Interviewer: The target is a tetratricopeptide repeat protein from Pseudomonas viridiflava.

Target sequence: AQWFSKAAEQGHAKAQRQLAILYYKGNGVGANDQQAFIWASKAGAQGDAEALTLLGTLNFRGKGTPANPQNAVKLLTQAANAGDGLAFEMLGAANLHGTGIPKDVPTALRWYT

Starting binder: MRRRLRRQARRYRRNVRRLSELVDVDENEELEDEVDEALDEFDEIVDEALDNEDAEDDEEYWRGVFRRLLRIRMRLFVRLVRALQQ

This is the structural model for those sequences.
């Protein structure tokens, strides 16, 4: 945990993402939604695909930011464009159920292929 | 098709693990059981397909395999994404 904090402060995107996850889960540190959001935002701003997925998750759950499913879908789209396979699965699910975006089964199927 | 199947299985398991951690699946026994069941069902189909030496050039067989896997993926990820909103 402490070495993640030092590397994250130095601007290393992967360390920032890991630190965000630690605060999100409360693993080795006390859970802190605002810190999770701050560090995920910093990593996402550097284009870290998995951090963008985490930001989408935070927006879905309203952790560190008011719940905003539409913004979550936008962030997941950015994550998918940056190459995060999980974001593809989540976007497919969002389109199938109409979560944060109108239900669109044909679009959902495209995300899964 | 065997290489594609193995690649999809690895990606699926990784993605399920990642999202399960974000949803706190381990704090919800019912959801944990659903994830475990989906993973077991997926693995059974993969193992069956990899063991079927007679199907190597059978496009309809493989299309059926991937369709079955897709249904599992769609059902599980819809469930997990819905859990994020709860």
């Amino acid at each position: 945990a402490q070495w993640f904090s030092k590397a994250a402060e130095q601007g290393h995107a992967k360390a920032q993402r890991q630190l965000a996850i630690l605060y999100y889960k409360g693993n080795g540190v006390g859970a802190n939604d605002q810190q999770a959001f701050i560090w995920a935002s910093k990593a996402g701003a550097q284009g870290d695909a998995e951090a963008l997925t985490l930001l989408g998750t935070l927006n879905f759950r309203g952790k560190g930011t008011p719940a905003n499913p539409q913004n979550a879908v936008k962030l997941l789209t950015q994550a998918a464009n940056a190459g995060d396979g999980l974001a593809f699965e989540m976007l497919g699910a969002a389109n199938l159920h109409g979560t944060g975006i109108p239900k669109d089964v044909p679009t959902a199927l495209r995300w899964y292929t | 098709m065997r290489r594609r199947l193995r690649r999809q299985a690895r990606r699926y398991r990784r993605n399920v693990r990642r999202l399960s951690e974000l949803v706190d699946v381990d704090e919800n026994e019912e959801l944990e059981d659903e994830v475990d069941e989906a993973l077991d069902e997926f693995d059974e189909i993969v193992d069956e397909a990899l063991d079927n030496e007679d199907a190597e050039d059978d496009e309809e067989y493989w299309r059926g395999v991937f369709r079955r896997l897709l249904r599992i993926r769609m059902r599980l990820f819809v469930r997990l994404v819905r859990a994020l909103q709860q």

Designer: All structures and outcomes here are computed predictions, not measurements of binding.

Interviewer: What does Q8L do? The binder's Gln8, in helix 1, has no steady contact with the target.

Designer: The modelled interface is essentially unchanged. Leu8 makes no lasting contact either, so the starting design remains the running best.

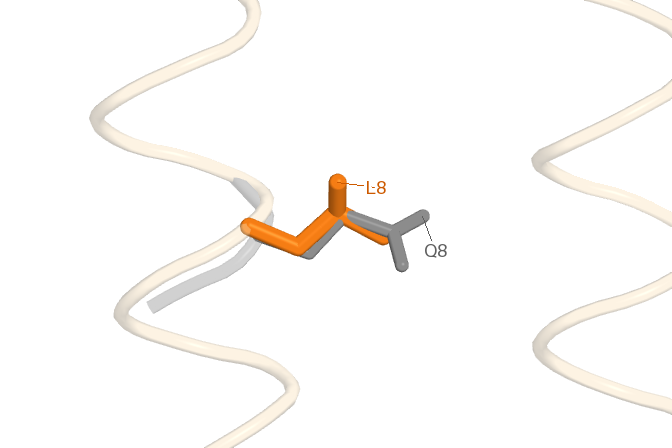
Q8L, with no target residue near enough to draw; close-ups show old side chains in gray, new ones in orange and target residues in blue. In every panel, a dashed line is a polar contact in that particular model; the text goes by what most predictions agree on, which may be fewer bonds.

Interviewer: And L76I with V78G, in helix 3? Leu76 is off the interface, while Val78 rests against the target's Ala93, Leu96 and His97.

Designer: The predicted effect is neutral, and neither is kept. Ile76 stays clear and Gly78 only grazes the target, but the binder's Phe77 and Val81 gain contacts that may compensate.

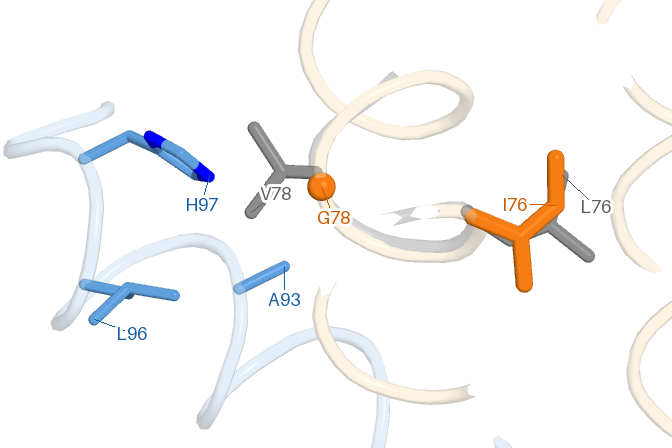
V78G and L76I, with target Ala93, Leu96 and His97.

Interviewer: What about N15L with M74Q? Asn15 hydrogen-bonds to the backbone of target Leu86, and Met74 touches target Leu96, Leu109 and Tyr112.

Designer: This mutant comes out about level and is set aside. Leu15 trades the hydrogen bond for packing on target Gly85 and Leu86, and Gln74 loses Leu109. A new salt bridge from binder Arg11 to target Glu89 may offset the losses.

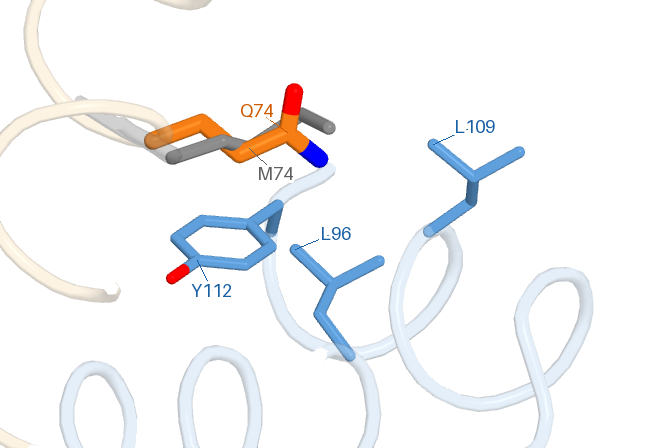
M74Q, with target Leu96, Leu109 and Tyr112.

Interviewer: G64R puts a charge in helix 3, where the glycine has no regular partner on the target.

Designer: The prediction hardly moves. Arg64 finds no partner either, so the glycine stays.

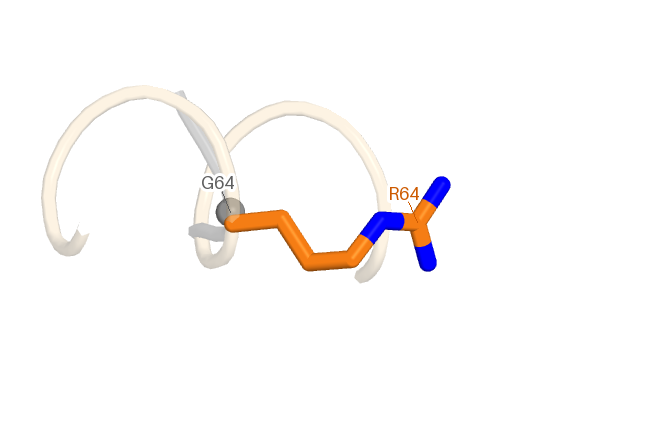
G64R, with no target residue near enough to draw.

Interviewer: How does M74I with L84E fare? Met74 lies on the target's Leu96, Leu109 and Tyr112, and Leu84 on its Thr57, Phe60 and Arg61.

Designer: The modelled interface deteriorates, so both are dropped. Ile74 loses Leu109, while Glu84 keeps the leucine's neighbours and hydrogen-bonds to Thr57. Burying a carboxylate beside Phe60 could be costly, though either substitution may be responsible.

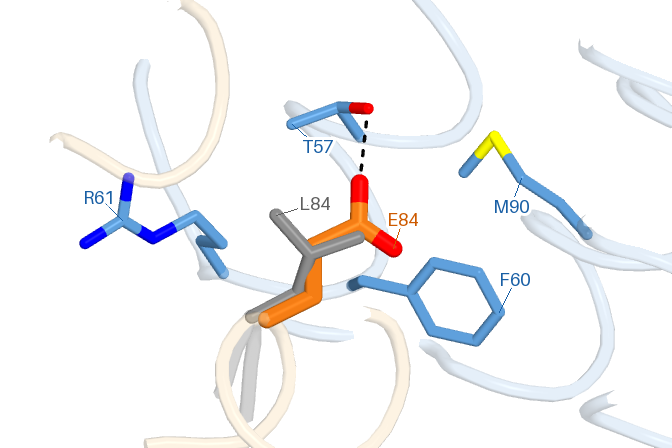
L84E, with target Thr57, Phe60, Arg61 and Met90.

Interviewer: And F77L alone? The binder's Phe77 leans on target Glu89.

Designer: The predicted effect is negative, and Phe77 stays. Leu77 touches Glu89 and also target Tyr112, but binder Leu84 loses target Thr57. Perhaps the broad ring seats helix 3 better.

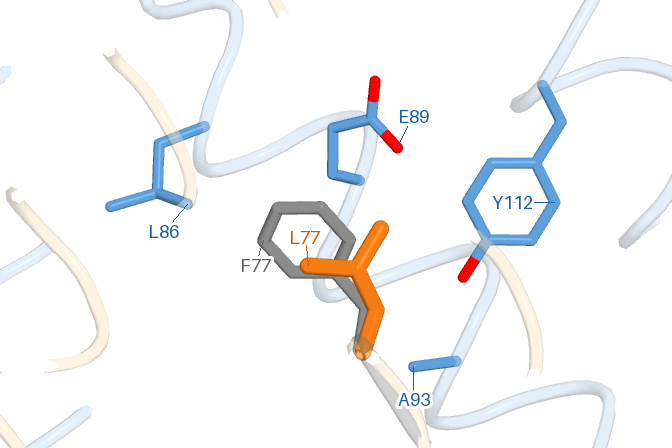
F77L, with target Leu86, Glu89, Ala93 and Tyr112.

Interviewer: What about R73K with L84K? Arg73 forms a salt bridge with target Glu89 and a hydrogen bond to the Tyr112 backbone. Leu84 covers target Thr57, Phe60 and Arg61.

Designer: The modelled interface deteriorates, and the pair is discarded. Lys73 keeps the salt bridge but loses the hydrogen bond, and Lys84 merely brushes Arg61, whose like charge may repel it. Either loss could matter.

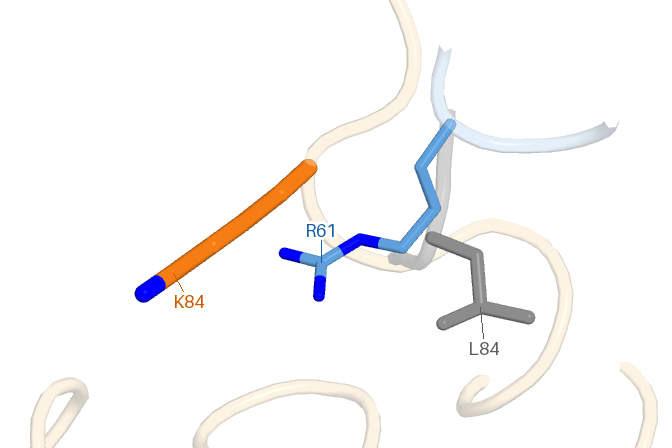
L84K, with target Arg61 and the old binder laid onto the new pose.

Interviewer: Next is V23W with Q85Y. Val23, in helix 1, just reaches target Arg61, and Gln85, in helix 3, touches target Thr99.

Designer: The predicted effect is strongly negative, so neither is retained. Trp23 contacts target Thr57, Phe60 and Met90, and Tyr85 adds Phe60. Meanwhile binder Leu22 and Leu84 lose Thr57, and Val81 loses Met90, suggesting that the rings displace existing packing.

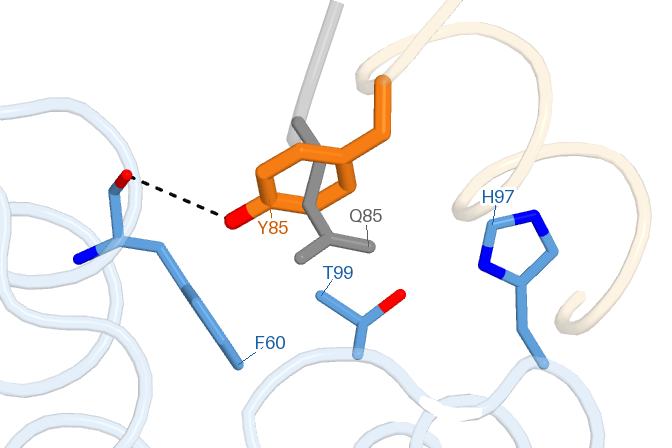
Q85Y, with target Phe60, His97 and Thr99 and the old binder laid onto the new pose.

Interviewer: What if V78G comes with V81L? Val78 meets the target's Ala93, Leu96 and His97, and Val81 its Met90 and Ala93.

Designer: The modelled interface improves, and this mutant becomes the running best. Leu81 reaches target Phe60, Ala93, Ala94 and Thr99, and binder Leu84 gains a backbone hydrogen bond to target Arg61. The longer leucine plausibly fills a hollow, while Gly78, scarcely in contact, may let the helix settle closer.

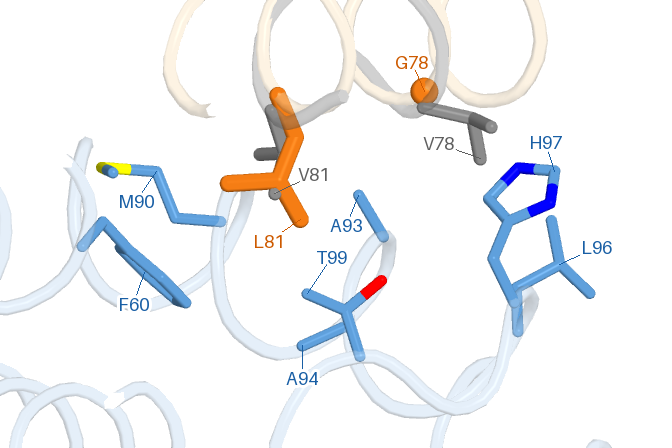
V81L and V78G, with target Phe60, Met90, Ala93, Ala94, Leu96, His97 and Thr99.

Interviewer: And L19F? Leu19, in helix 1, sits against target Leu86 and Met90.

Designer: The predicted effect is positive, so Phe19 joins the running best. Its partners are the same, leaving the gain unexplained by contacts alone. It may cover this nonpolar patch more fully.

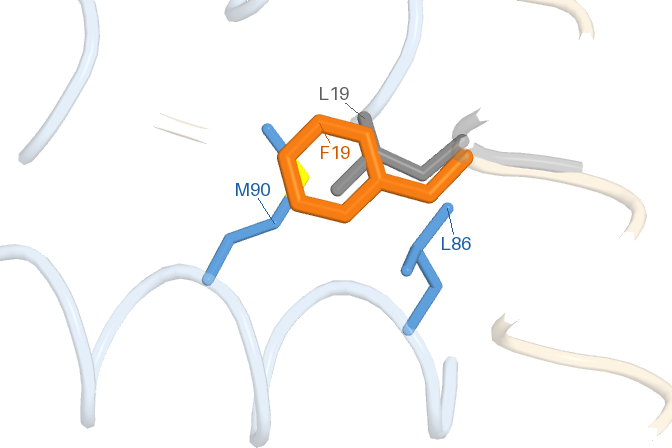
L19F, with target Leu86 and Met90.

Interviewer: How about L70W with L84Y? Leu70, in helix 3, touches target Tyr112. Leu84 rests on target Thr57, Phe60 and Arg61, with that backbone bond.

Designer: The modelled interface deteriorates sharply, and both leucines stay. Trp70 adds target Leu109 and Tyr84 hydrogen-bonds to the Thr57 backbone, but binder Arg73 loses its bond to Tyr112. One or both rings may be too bulky.

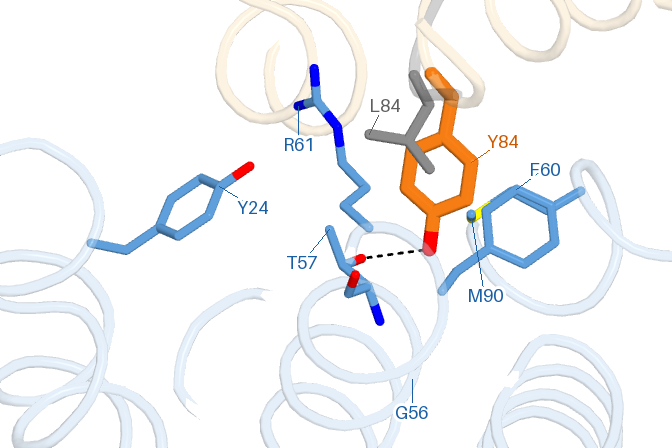
L84Y, with target Tyr24, Thr57, Phe60, Arg61 and Met90.

Interviewer: What happens with D24G and Q85T? The binder's Asp24, in a loop, forms a salt bridge with target Lys25, and Gln85 now lies against target Phe60.

Designer: The modelled interface improves, and both enter the running best. Gly24 gives up the salt bridge, Thr85 keeps Phe60, and binder Leu22 loses target Thr57, so the contacts offer no clear explanation. A more flexible loop or a more compact residue 85 might help.

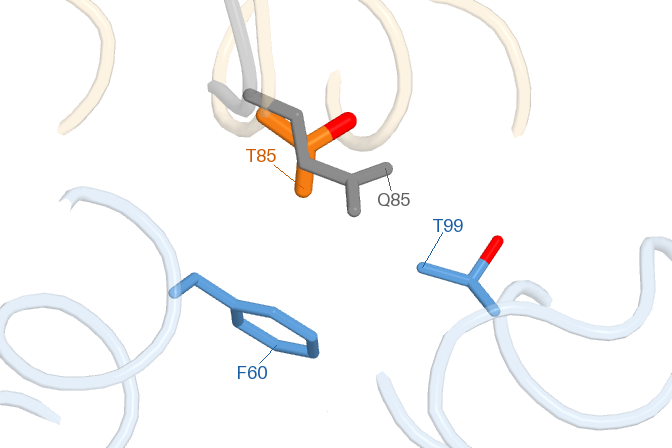
Q85T, with target Phe60 and Thr99.

Interviewer: And F19Y with L22F? Phe19 covers target Leu86 and Met90, while Leu22 makes backbone hydrogen bonds to target Tyr24 and Arg61.

Designer: The predicted effect is heavily negative, and both are rejected. Those contacts survive, and Phe22 adds packing on target Tyr24, Leu54, Thr57 and Leu86, but binder Asn15 loses target Glu89 and Glu21 its bond to target Lys25. Crowding by Phe22 or burial of the Tyr19 hydroxyl may shift helix 1.

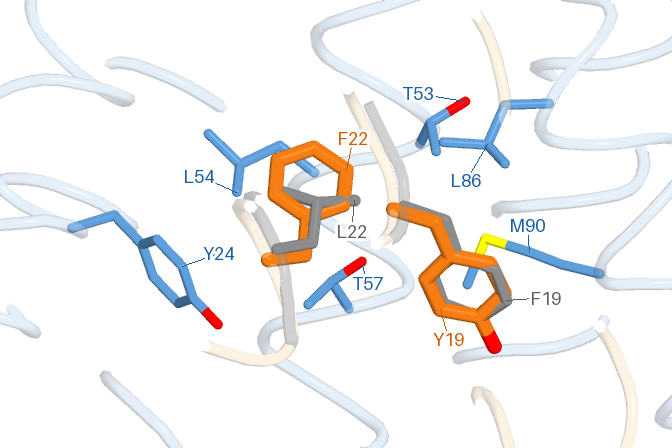
L22F and F19Y, with target Tyr24, Leu54, Thr57, Leu86 and Met90.

Interviewer: What about R14K? Arg14, in helix 1, forms a salt bridge with target Glu50.

Designer: The predicted effect is negligible, and Arg14 stays. Lys14 hardly reaches Glu50, so the bridge seems to contribute little.

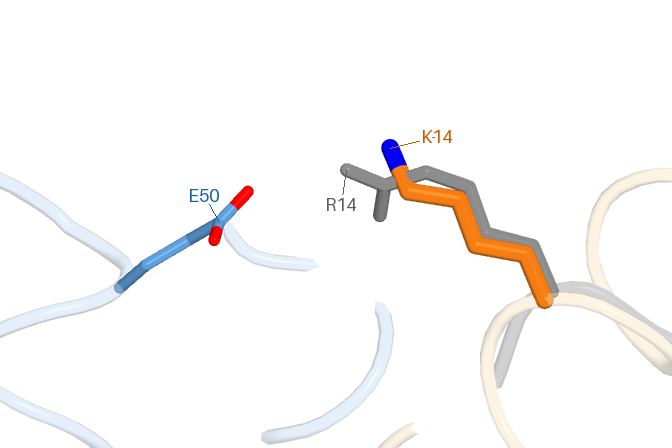
R14K, with target Glu50.

Interviewer: And R14N with A83D? Arg14 pairs with Glu50, and Ala83, in helix 3, skims target Arg61.

Designer: The modelled interface holds steady, and the running best stands. Asn14 has no steady contact and Asp83 still only skims Arg61, suggesting both positions are peripheral.

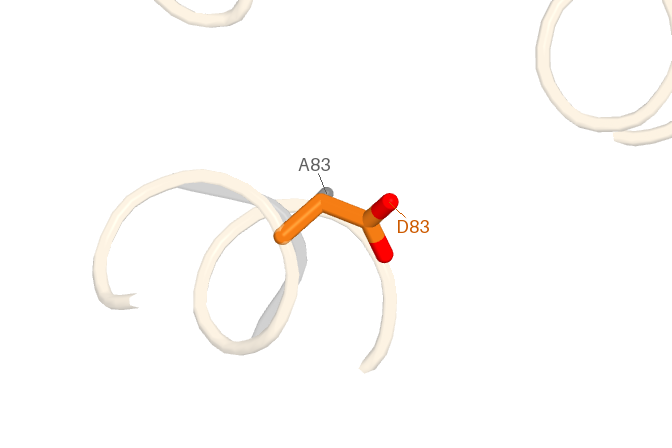
A83D, with no target residue near enough to draw.

Interviewer: How does F19M compare, given the ring's contacts with target Leu86 and Met90?

Designer: There is no appreciable predicted change, so Phe19 remains. Met19 keeps both partners, suggesting that a long nonpolar chain can substitute for the ring.

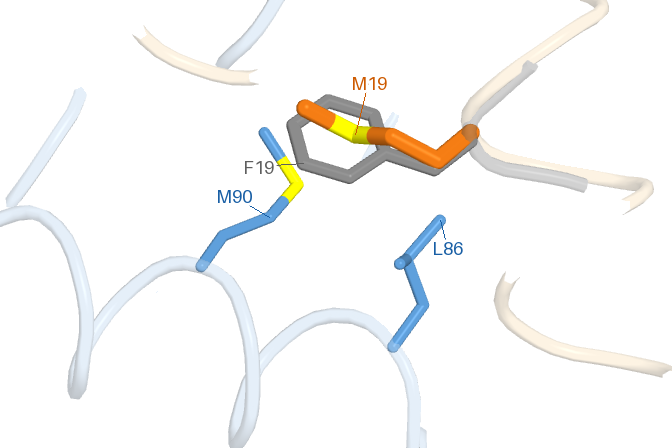
F19M, with target Leu86 and Met90.

Interviewer: What does L81V do? Leu81 touches target Phe60, Ala93, Ala94 and Thr99.

Designer: The modelled interface deteriorates greatly, and Leu81 is retained. Val81 loses Phe60 and Ala94. This isolates position 81 and suggests that leucine's reach matters, at least alongside Gly78.

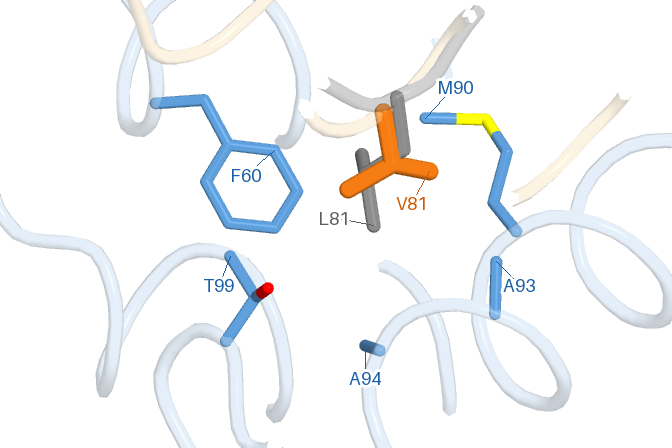
L81V, with target Phe60, Met90, Ala93, Ala94 and Thr99.

Interviewer: And R18K with T85W? Arg18, in helix 1, touches target Glu50 and Leu86 and forms a salt bridge with Asp84. Thr85 meets target Phe60.

Designer: The predicted effect is strongly negative, so neither is adopted. Lys18 bridges to both acids, and Trp85 adds target Pro69 and Thr99. However, binder Glu21 loses its bond to target Lys25, and Arg73 its packing on target Tyr112. The indole may tilt the binder, though the lysine could also be responsible.

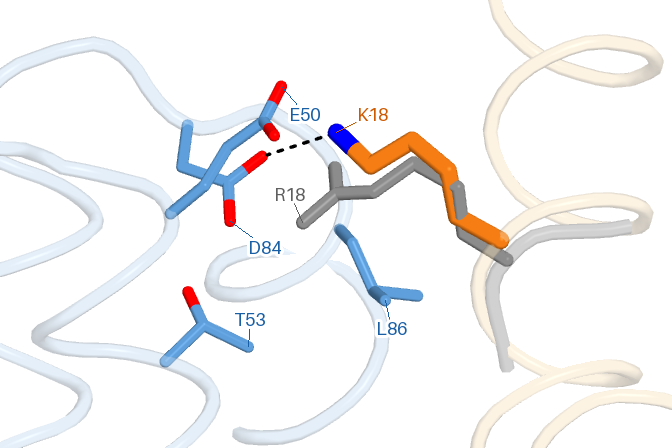
R18K, with target Glu50, Thr53, Asp84 and Leu86.

Interviewer: Which design is best overall?

Designer: The one carrying L19F, D24G, V78G, V81L and Q85T. Its interface is confidently predicted and far better than the starting model's.

Final binder: MRRRLRRQARRYRRNVRRFSELVGVDENEELEDEVDEALDEFDEIVDEALDNEDAEDDEEYWRGVFRRLLRIRMRLFGRLLRALTQ

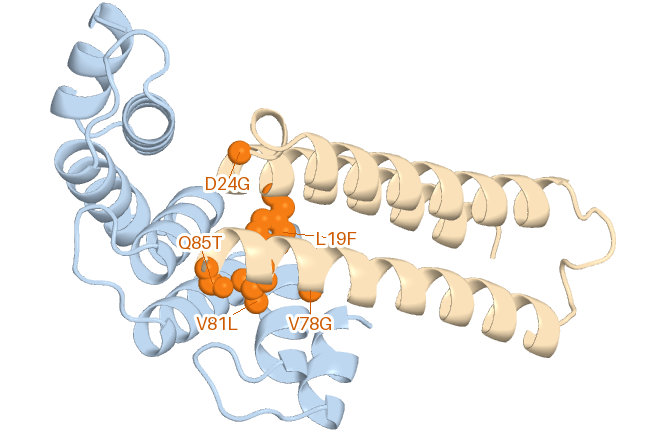
The whole final complex, with the target pale blue, the binder pale orange and side chains that differ from the start as orange spheres.

Interviewer: What does this target want from a binder?

Designer: The predictions favor well-fitted nonpolar side chains: leucine at binder position 81, reaching target Phe60 and Ala94; phenylalanine or methionine at 19, over Leu86 and Met90; and phenylalanine rather than leucine at 77, against Glu89.

The best model also keeps Leu84 by target Thr57, Phe60 and Arg61, and Leu70 and Met74 by Tyr112. Its polar links include Arg18 to target Asp84, Arg73 to Glu89, and the backbone of binder residues 21 and 22 to target Tyr24, Lys25 and Arg61. The salt bridges from binder positions 14 and 24 appear dispensable.

The predictions argue against shortening Leu81. Mutants with charge at 84, or with large rings at 22, 23, 70, 84 or 85, also fare worse, though each carries a second substitution, so individual blame is uncertain. On this target, extra contacts do not by themselves improve the modelled interface.